The starting design is a 64-residue minibinder, two helices joined by a loop, set against a PbsX family transcriptional regulator from Pseudomonas.

Target sequence: MNLNAAFAQALKKLRTRRGLTQERFALATSTSYMSQLERGLKNPTLEKVEHLAAIMDIHPASLLIQCYLERSSCEDIELLFEKIRFDLAP

Starting binder: SSKEEIIERIKEALYPFLLEWVLNNNNDDDDDDSFSSLSEEEIEREVEELLSIFVDFFYELLDG

Folding the sequences together gives this model.
Amino acid sequence: MNLNAAFAQALKKLRTRRGLTQERFALATSTSYMSQLERGLKNPTLEKVEHLAAIMDIHPASLLIQCYLERSSCEDIELLFEKIRFDLAP
Amino acid sequence: SSKEEIIERIKEALYPFLLEWVLNNNNDDDDDDSFSSLSEEEIEREVEELLSIFVDFFYELLDG
């Protein structure tokens, strides 16, 4: 899976989990650009990632980590992230 | 310390991913005249900036 597709999946998952429509991101980007991101047509800059994350009320790193997890299946890396997720769970 | 070891492993796992992110953003559009490649030093600096965001994030979470 290419990087743009992975980010598209991560963004859509986190946005929909929080019950947000694409129009709620108008402060960060246009509805057209948001659609392009979720269709895997664009790769956002770090500044754009930070703005999108702020609207979803998550840390930018969480968005990028979700993107990483969408495209990788390396077991050693997944075990490391699983341990971090477990350690960070309430 | 185990926190520092965990963070170093995360940085190692993320480095190729973040490098690809930076290289992909260097070509925002296919016909952009900013095709001039970033120097190796500029690319590494941008990757390190991205890594620092993750390092700060993970230290905050592991300390909490």
């Amino acid at each position: 899976m290419n990087l743009n597709a992975a980010f598209a999946q991560a963004l859509k998952k986190l946005r929909t989990r929080r019950g947000l429509t694409q129009e709620r991101f108008a402060l960060a980007t246009s509805t057209s650009y948001m659609s392009q991101l979720e269709r895997g047509l664009k790769n956002p800059t770090l500044e754009k990632v930070e703005h999108l994350a702020a609207i979803m009320d998550i840390h930018p790193a969480s968005l990028l980590i979700q993107c990483y997890l969408e495209r990788s299946s390396c077991e050693d890396i997944e075990l490391l992230f699983e341990k971090i997720r477990f350690d960070l769970a309430p | 310390s185990s926190k520092e070891e965990i963070i170093e492993r995360i940085k190692e796992a993320l480095y190729p991913f973040l490098l690809e992110w930076v290289l992909n953003n260097n070509n925002d559009d296919d016909d952009d005249d900013s095709f001039s490649s970033l120097s190796e030093e500029e690319i590494e600096r941008e990757v390190e900036e991205l890594l620092s965001i993750f390092v700060d994030f993970f230290y905050e979470l592991l300390d909490g």

The complexes described here are models, and every outcome is a prediction from them, not a measurement.

The binder's first helix runs from target I84 and I77, past Y68, to L3 and the loop at K42 to T45. Its second helix lies across target L46, A61, L64 and I65, ending near L88. Each candidate makes substitutions in the incumbent, the best binder so far, and is compared with it.

## Candidate 1: F17S, F54T, F57N

Binder F17 rests on target L3, C67, Y68 and R71, while F54 and F57 share target A61 and I65. With all three rings replaced by small polar groups, predicted affinity decreases sharply and no reliable pose emerges. Lost hydrophobic burial is the likely cause, though no single position can be blamed.

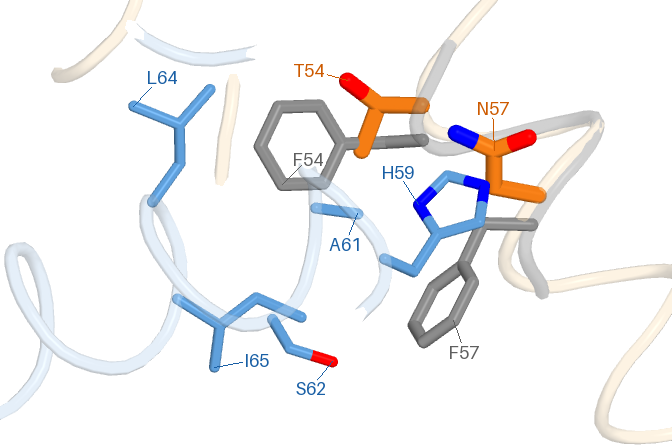
F57N and F54T overlaid on the earlier pose near target H59, A61, L64 and I65, with old side chains gray, new ones orange and target residues blue. Throughout, dashed lines are the polar contacts of just the one model drawn; the text goes by what most predictions agree on, which may be fewer bonds.

## Candidate 2: F54S

Binder F54 covers target A61, L64 and I65. Serine alone makes a poorer predicted binder, with an uncertain placement. It is probably too small and polar to cover this nonpolar patch.

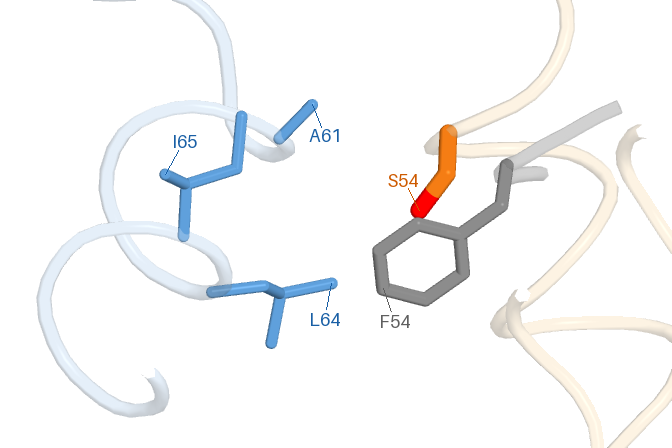
F54S beside target A61, L64 and I65.

## Candidate 3: A13E, F57R, L61T

Binder A13 touches target I77, F57 lies on target H59, A61 and I65, and L61 meets target L88. The candidate comes out behind in the prediction. Its pose is unresolved, but adding polar groups at three largely nonpolar contacts plausibly costs packing overall.

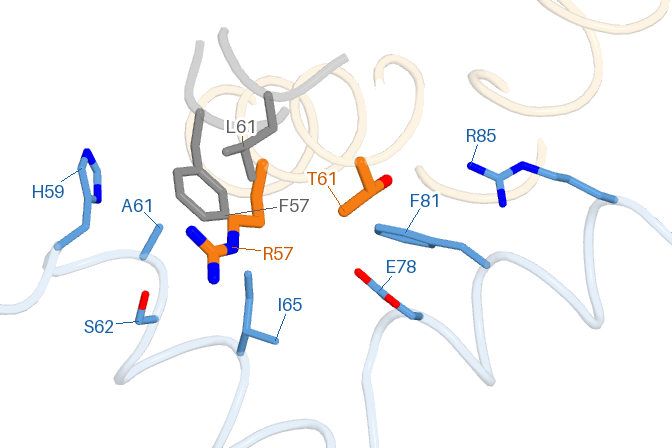
F57R and L61T near target H59, A61, I65 and F81.

## Candidate 4: L14V

Binder L14, in the first helix, leans on target Y68. Shortening it leaves predicted affinity about the same, and the incumbent stays. Valine makes no consistent contact with the target, suggesting that the leucine contributes little.

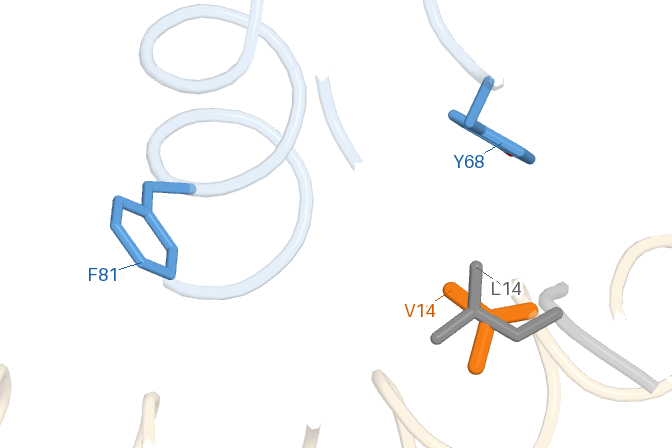
L14V with target Y68 and F81.

## Candidate 5: W21Y, F57Y, L62A

Binder W21 sits among target L3, F7, N43, P44, V49 and L64, hydrogen bonding to the P44 backbone. Binder F57 covers target H59, A61 and I65, and L62 only grazes target L88. This combination ranks far worse and cannot be placed with confidence. Both rings remain aromatic, so their shape or new hydroxyls may be at fault, but the effects are not separable.

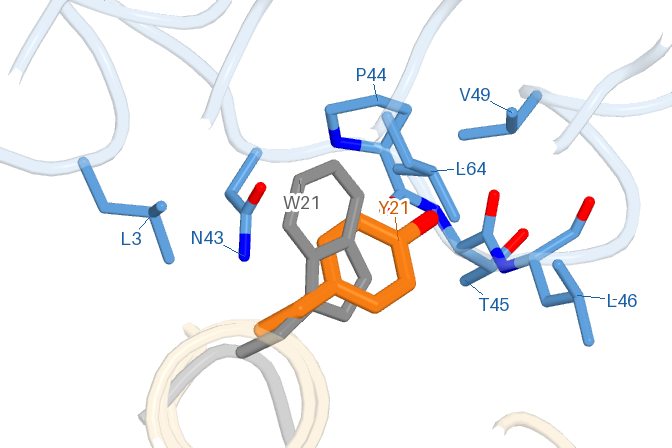
W21Y superimposed on the earlier pose, among target L3, P44, V49 and L64.

## Candidate 6: I53V

Binder I53, in the second helix, contacts target L46. The valine version ranks about level and is not kept. It touches target A61 instead, perhaps trading one modest contact for another.

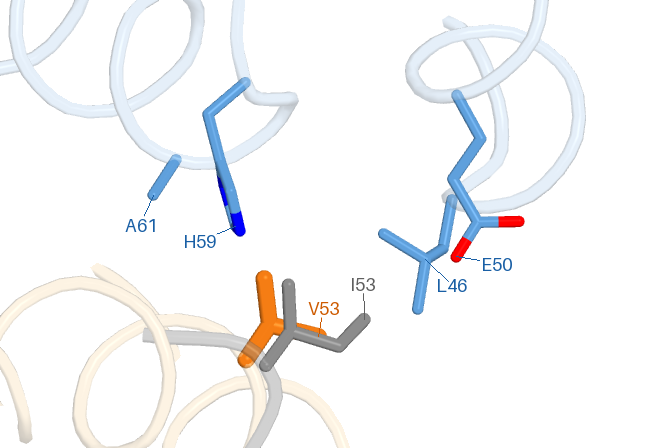
I53V near target L46 and A61.

## Candidate 7: F17L, D28F, L50F

Binder F17 lies against target L3, C67, Y68 and R71, loop residue D28 skims target K42, and L50 meets target L46. Predicted affinity decreases, and the model settles on no clear arrangement. The new side chains are all hydrophobic, which suggests that nonpolar character alone is insufficient.

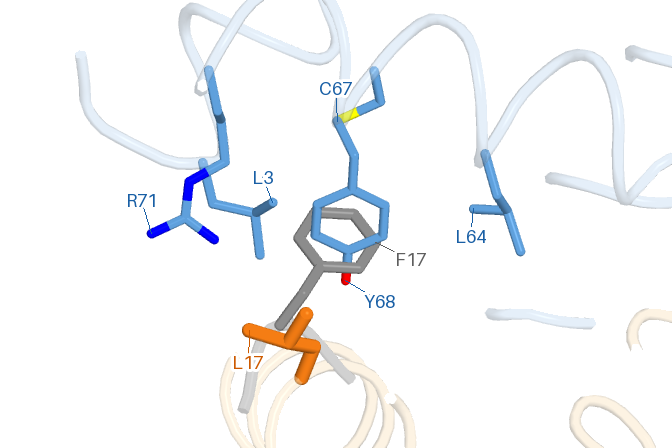
F17L facing target L3, C67, Y68 and R71.

## Candidate 8: W21H, L50R, L61I

Binder W21 fills the pocket around target F7, P44 and V49, while L50 and L61 touch target L46 and L88 respectively. The result is a much poorer predicted binder, lacking a dependable pose. A smaller, more polar ring in the pocket and a charge beside target L46 could each contribute.

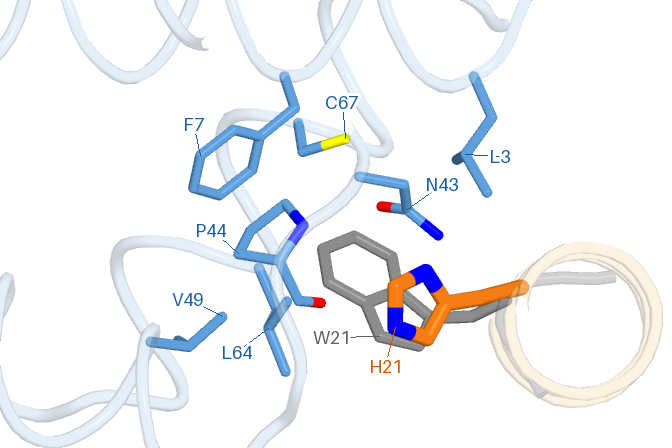
W21H laid onto the earlier pose, with target L3, F7, P44 and V49.

## Candidate 9: F17L, W21M, D29G

Binder F17 and W21 both contact target L3 from successive helical turns, and D29 forms a salt bridge with target K42. The candidate falls far behind in the prediction, its position uncertain. Removing neighboring rings and a charge pair together probably leaves this end poorly anchored.

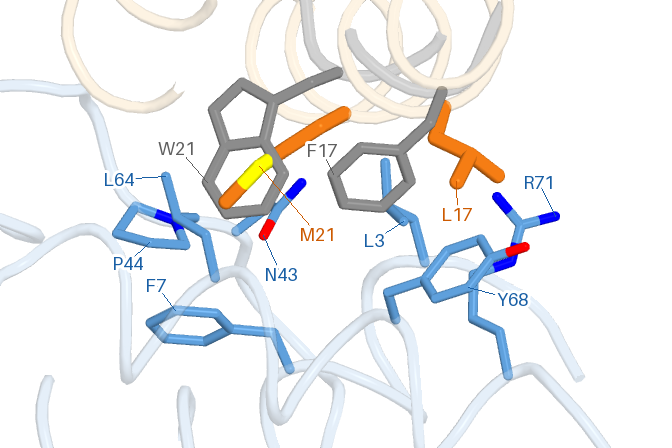
W21M and F17L near target L3, F7, L64 and Y68.

## Candidate 10: F57E

Binder F57 spans target H59, A61 and I65. With glutamate there, the design ranks worse and has no trustworthy pose. A carboxylate is costly to strip of water, which likely makes it a poor cover for this mostly nonpolar surface.

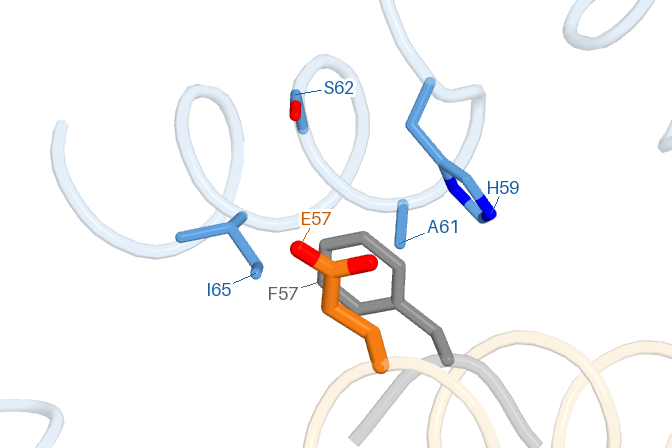
F57E beside target H59, A61, S62 and I65.

## Candidate 11: I10L, A13E, L50M

Binder I10, A13 and L50 touch target I84, I77 and L46 respectively. Predicted affinity increases, and this becomes the incumbent.

Binder L10 reaches target L80 and F81 as well as I84, and M50 adds target L64. Binder E13 hydrogen bonds to target Y68 and forms a salt bridge with K83, while R9 now meets target I84. Broader packing and the polar pairings may both help, but none is isolated. A13E also appears in candidate 3, so its presence there need not explain that loss.

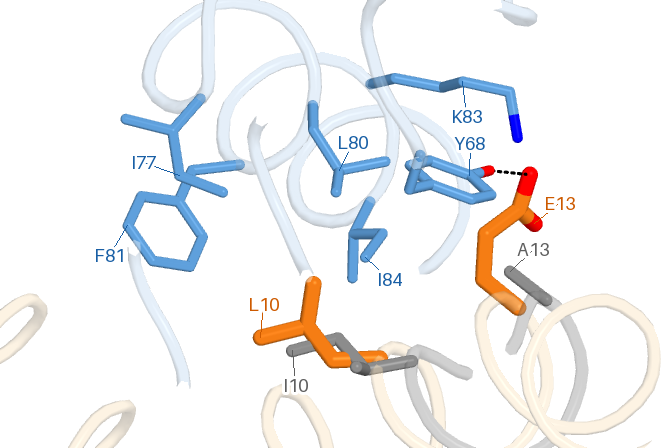
I10L and A13E with target Y68, L80, F81, K83 and I84.

## Candidate 12: W21F, D28S, L61M

Binder W21 occupies its pocket, D28 brushes target N43, and L61 now rests on target F81. The prediction is essentially a tie, so the incumbent stands. Binder F21 retains most of the pocket packing without the hydrogen bond to target P44, S28 remains peripheral, and M61 adds target I77. Filling the pocket with a nonpolar ring may matter more than that bond.

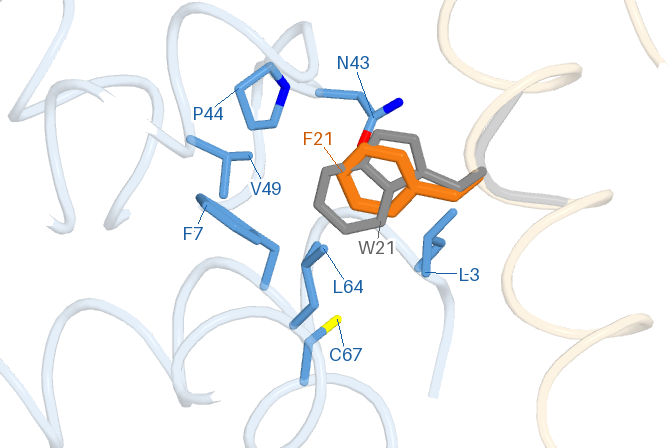
W21F among target L3, F7, P44, V49 and L64.

## Candidate 13: F17Y, N25A, F57W

Binder F17 contacts target L3, C67 and Y68, N25 bonds to the target P44 backbone, and F57 covers target H59, A61, S62 and I65. Predicted affinity barely moves, and none of these is kept.

Binder Y17 hydrogen bonds to the backbone of target L64 and Y68, and W57 reaches target F81. However, A25 cannot keep its bond, and binder R9 and L10 lose target I84. Gains and losses may cancel.

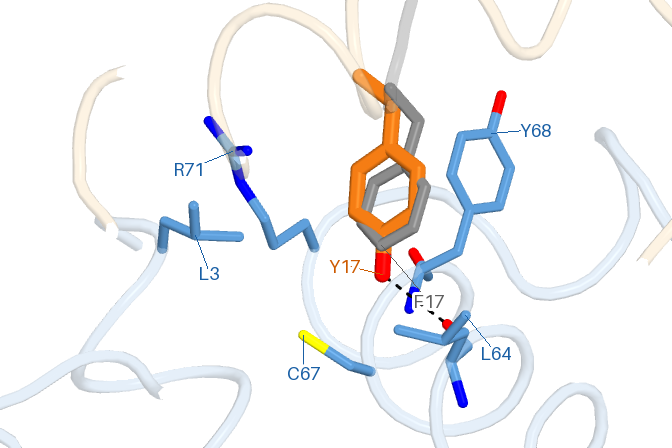
F17Y with target L3, L64, C67 and Y68.

## Candidate 14: D28Q

Binder D28 sits in the loop, scarcely reaching target N43. Glutamine comes out far ahead in the prediction and takes over as incumbent.

Binder Q28 lies against target K42 and hydrogen bonds to the N43 backbone. Binder N24 and N25 also gain bonds to target N43, though N25 gives up P44, and binder D33 bonds to target Y33. The longer, neutral amide can donate a hydrogen bond, as aspartate cannot, and seems to organize the surrounding polar contacts. The serine in candidate 12 is probably too short for this.

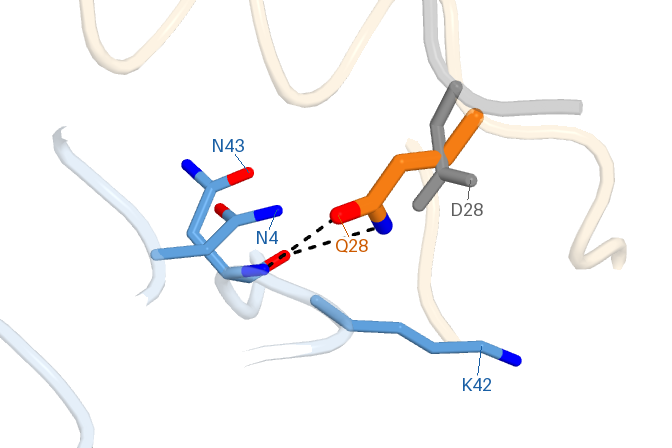
D28Q near target N4, K42 and N43.

## Candidate 15: E13L, S34A, F54Y

Binder E13 hydrogen bonds to target Y68, S34 lightly touches target T45, and F54 covers target A61, L64 and I65. The candidate ranks far worse.

Binder L13 meets target I84 and drops the hydrogen bond, A34 stays marginal, and Y54 shifts from target I65 toward L46 and P60. Binder L10 also loses target L80 and I84, and L14 loses target Y68. Both helices appear less well seated, though the responsible substitution is unclear.

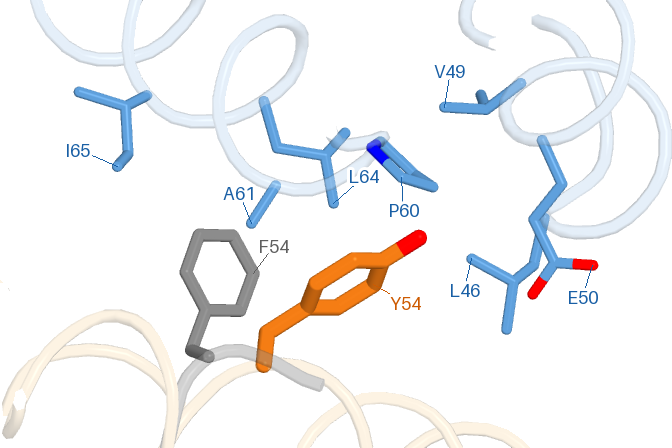
F54Y near target L46, P60, A61, L64 and I65.

## Candidate 16: L14F

Binder L14 touches only target Y68. Phenylalanine gives a better predicted binder, which becomes the incumbent. The ring reaches target I65 and L80 as well, and binder F17 gains target L64, although F58 loses target F81. It likely fills space that both leucine and valine leave open.

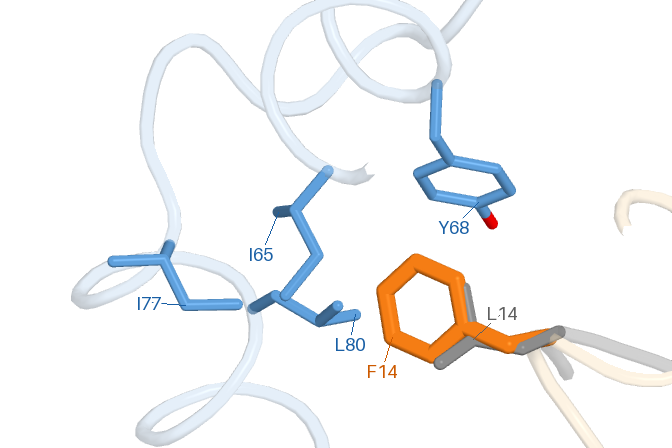
L14F among target I65, Y68, I77 and L80.

## Candidate 17: W21M

Binder W21 packs against target L3, F7, N43, P44, V49 and L64. With methionine, predicted affinity decreases steeply. Its packing shrinks to target L3 and L64, and binder N24 and N25 lose bonds to target N43. Given that phenylalanine is tolerated in candidate 12, the pocket appears to need a broad, rigid ring.

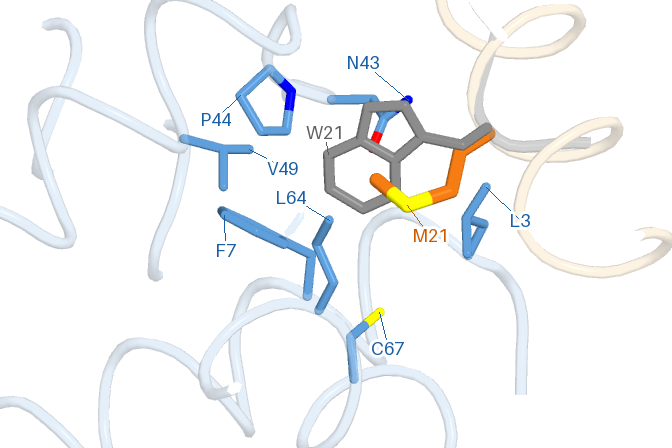
W21M among target L3, F7, P44, V49 and L64.

## The resulting design

Candidate 16 is the best overall, carrying I10L, A13E, L14F, D28Q and L50M. It ranks far better than the start, with a confidently predicted interface.

Final binder: SSKEEIIERLKEEFYPFLLEWVLNNNNQDDDDDSFSSLSEEEIEREVEEMLSIFVDFFYELLDG

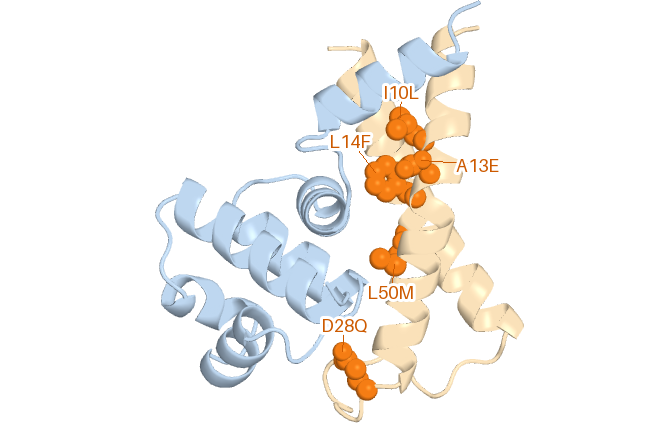
The final complex, target pale blue and binder pale orange, with side chains that differ from the start as orange spheres.

## What the target wants

The predictions favor an aromatic core. Binder position 21 needs a large nonpolar ring in the pocket of target L3, F7, P44, V49 and L64: tryptophan, or possibly phenylalanine. Phenylalanines at binder 54 and 57 cover target A61 and I65, and one at 14 bridges target I65, Y68 and L80. Position 17 appears to suit a ring against target Y68, though it is never changed alone.

Around this core, the models favor glutamine at binder 28 for the target N43 backbone. As a group, they also favor leucine at 10 for target L80, F81 and I84, glutamate at 13 for target Y68, and methionine at 50 for target L46 and L64.

The clearest things to avoid are methionine at binder 21, serine at 54 and glutamate at 57, each of which lowers predicted affinity on its own. Tyrosine at 21, 54 or 57 and histidine at 21 appear only in combinations that rank far worse, so they deserve caution without being individually ruled out.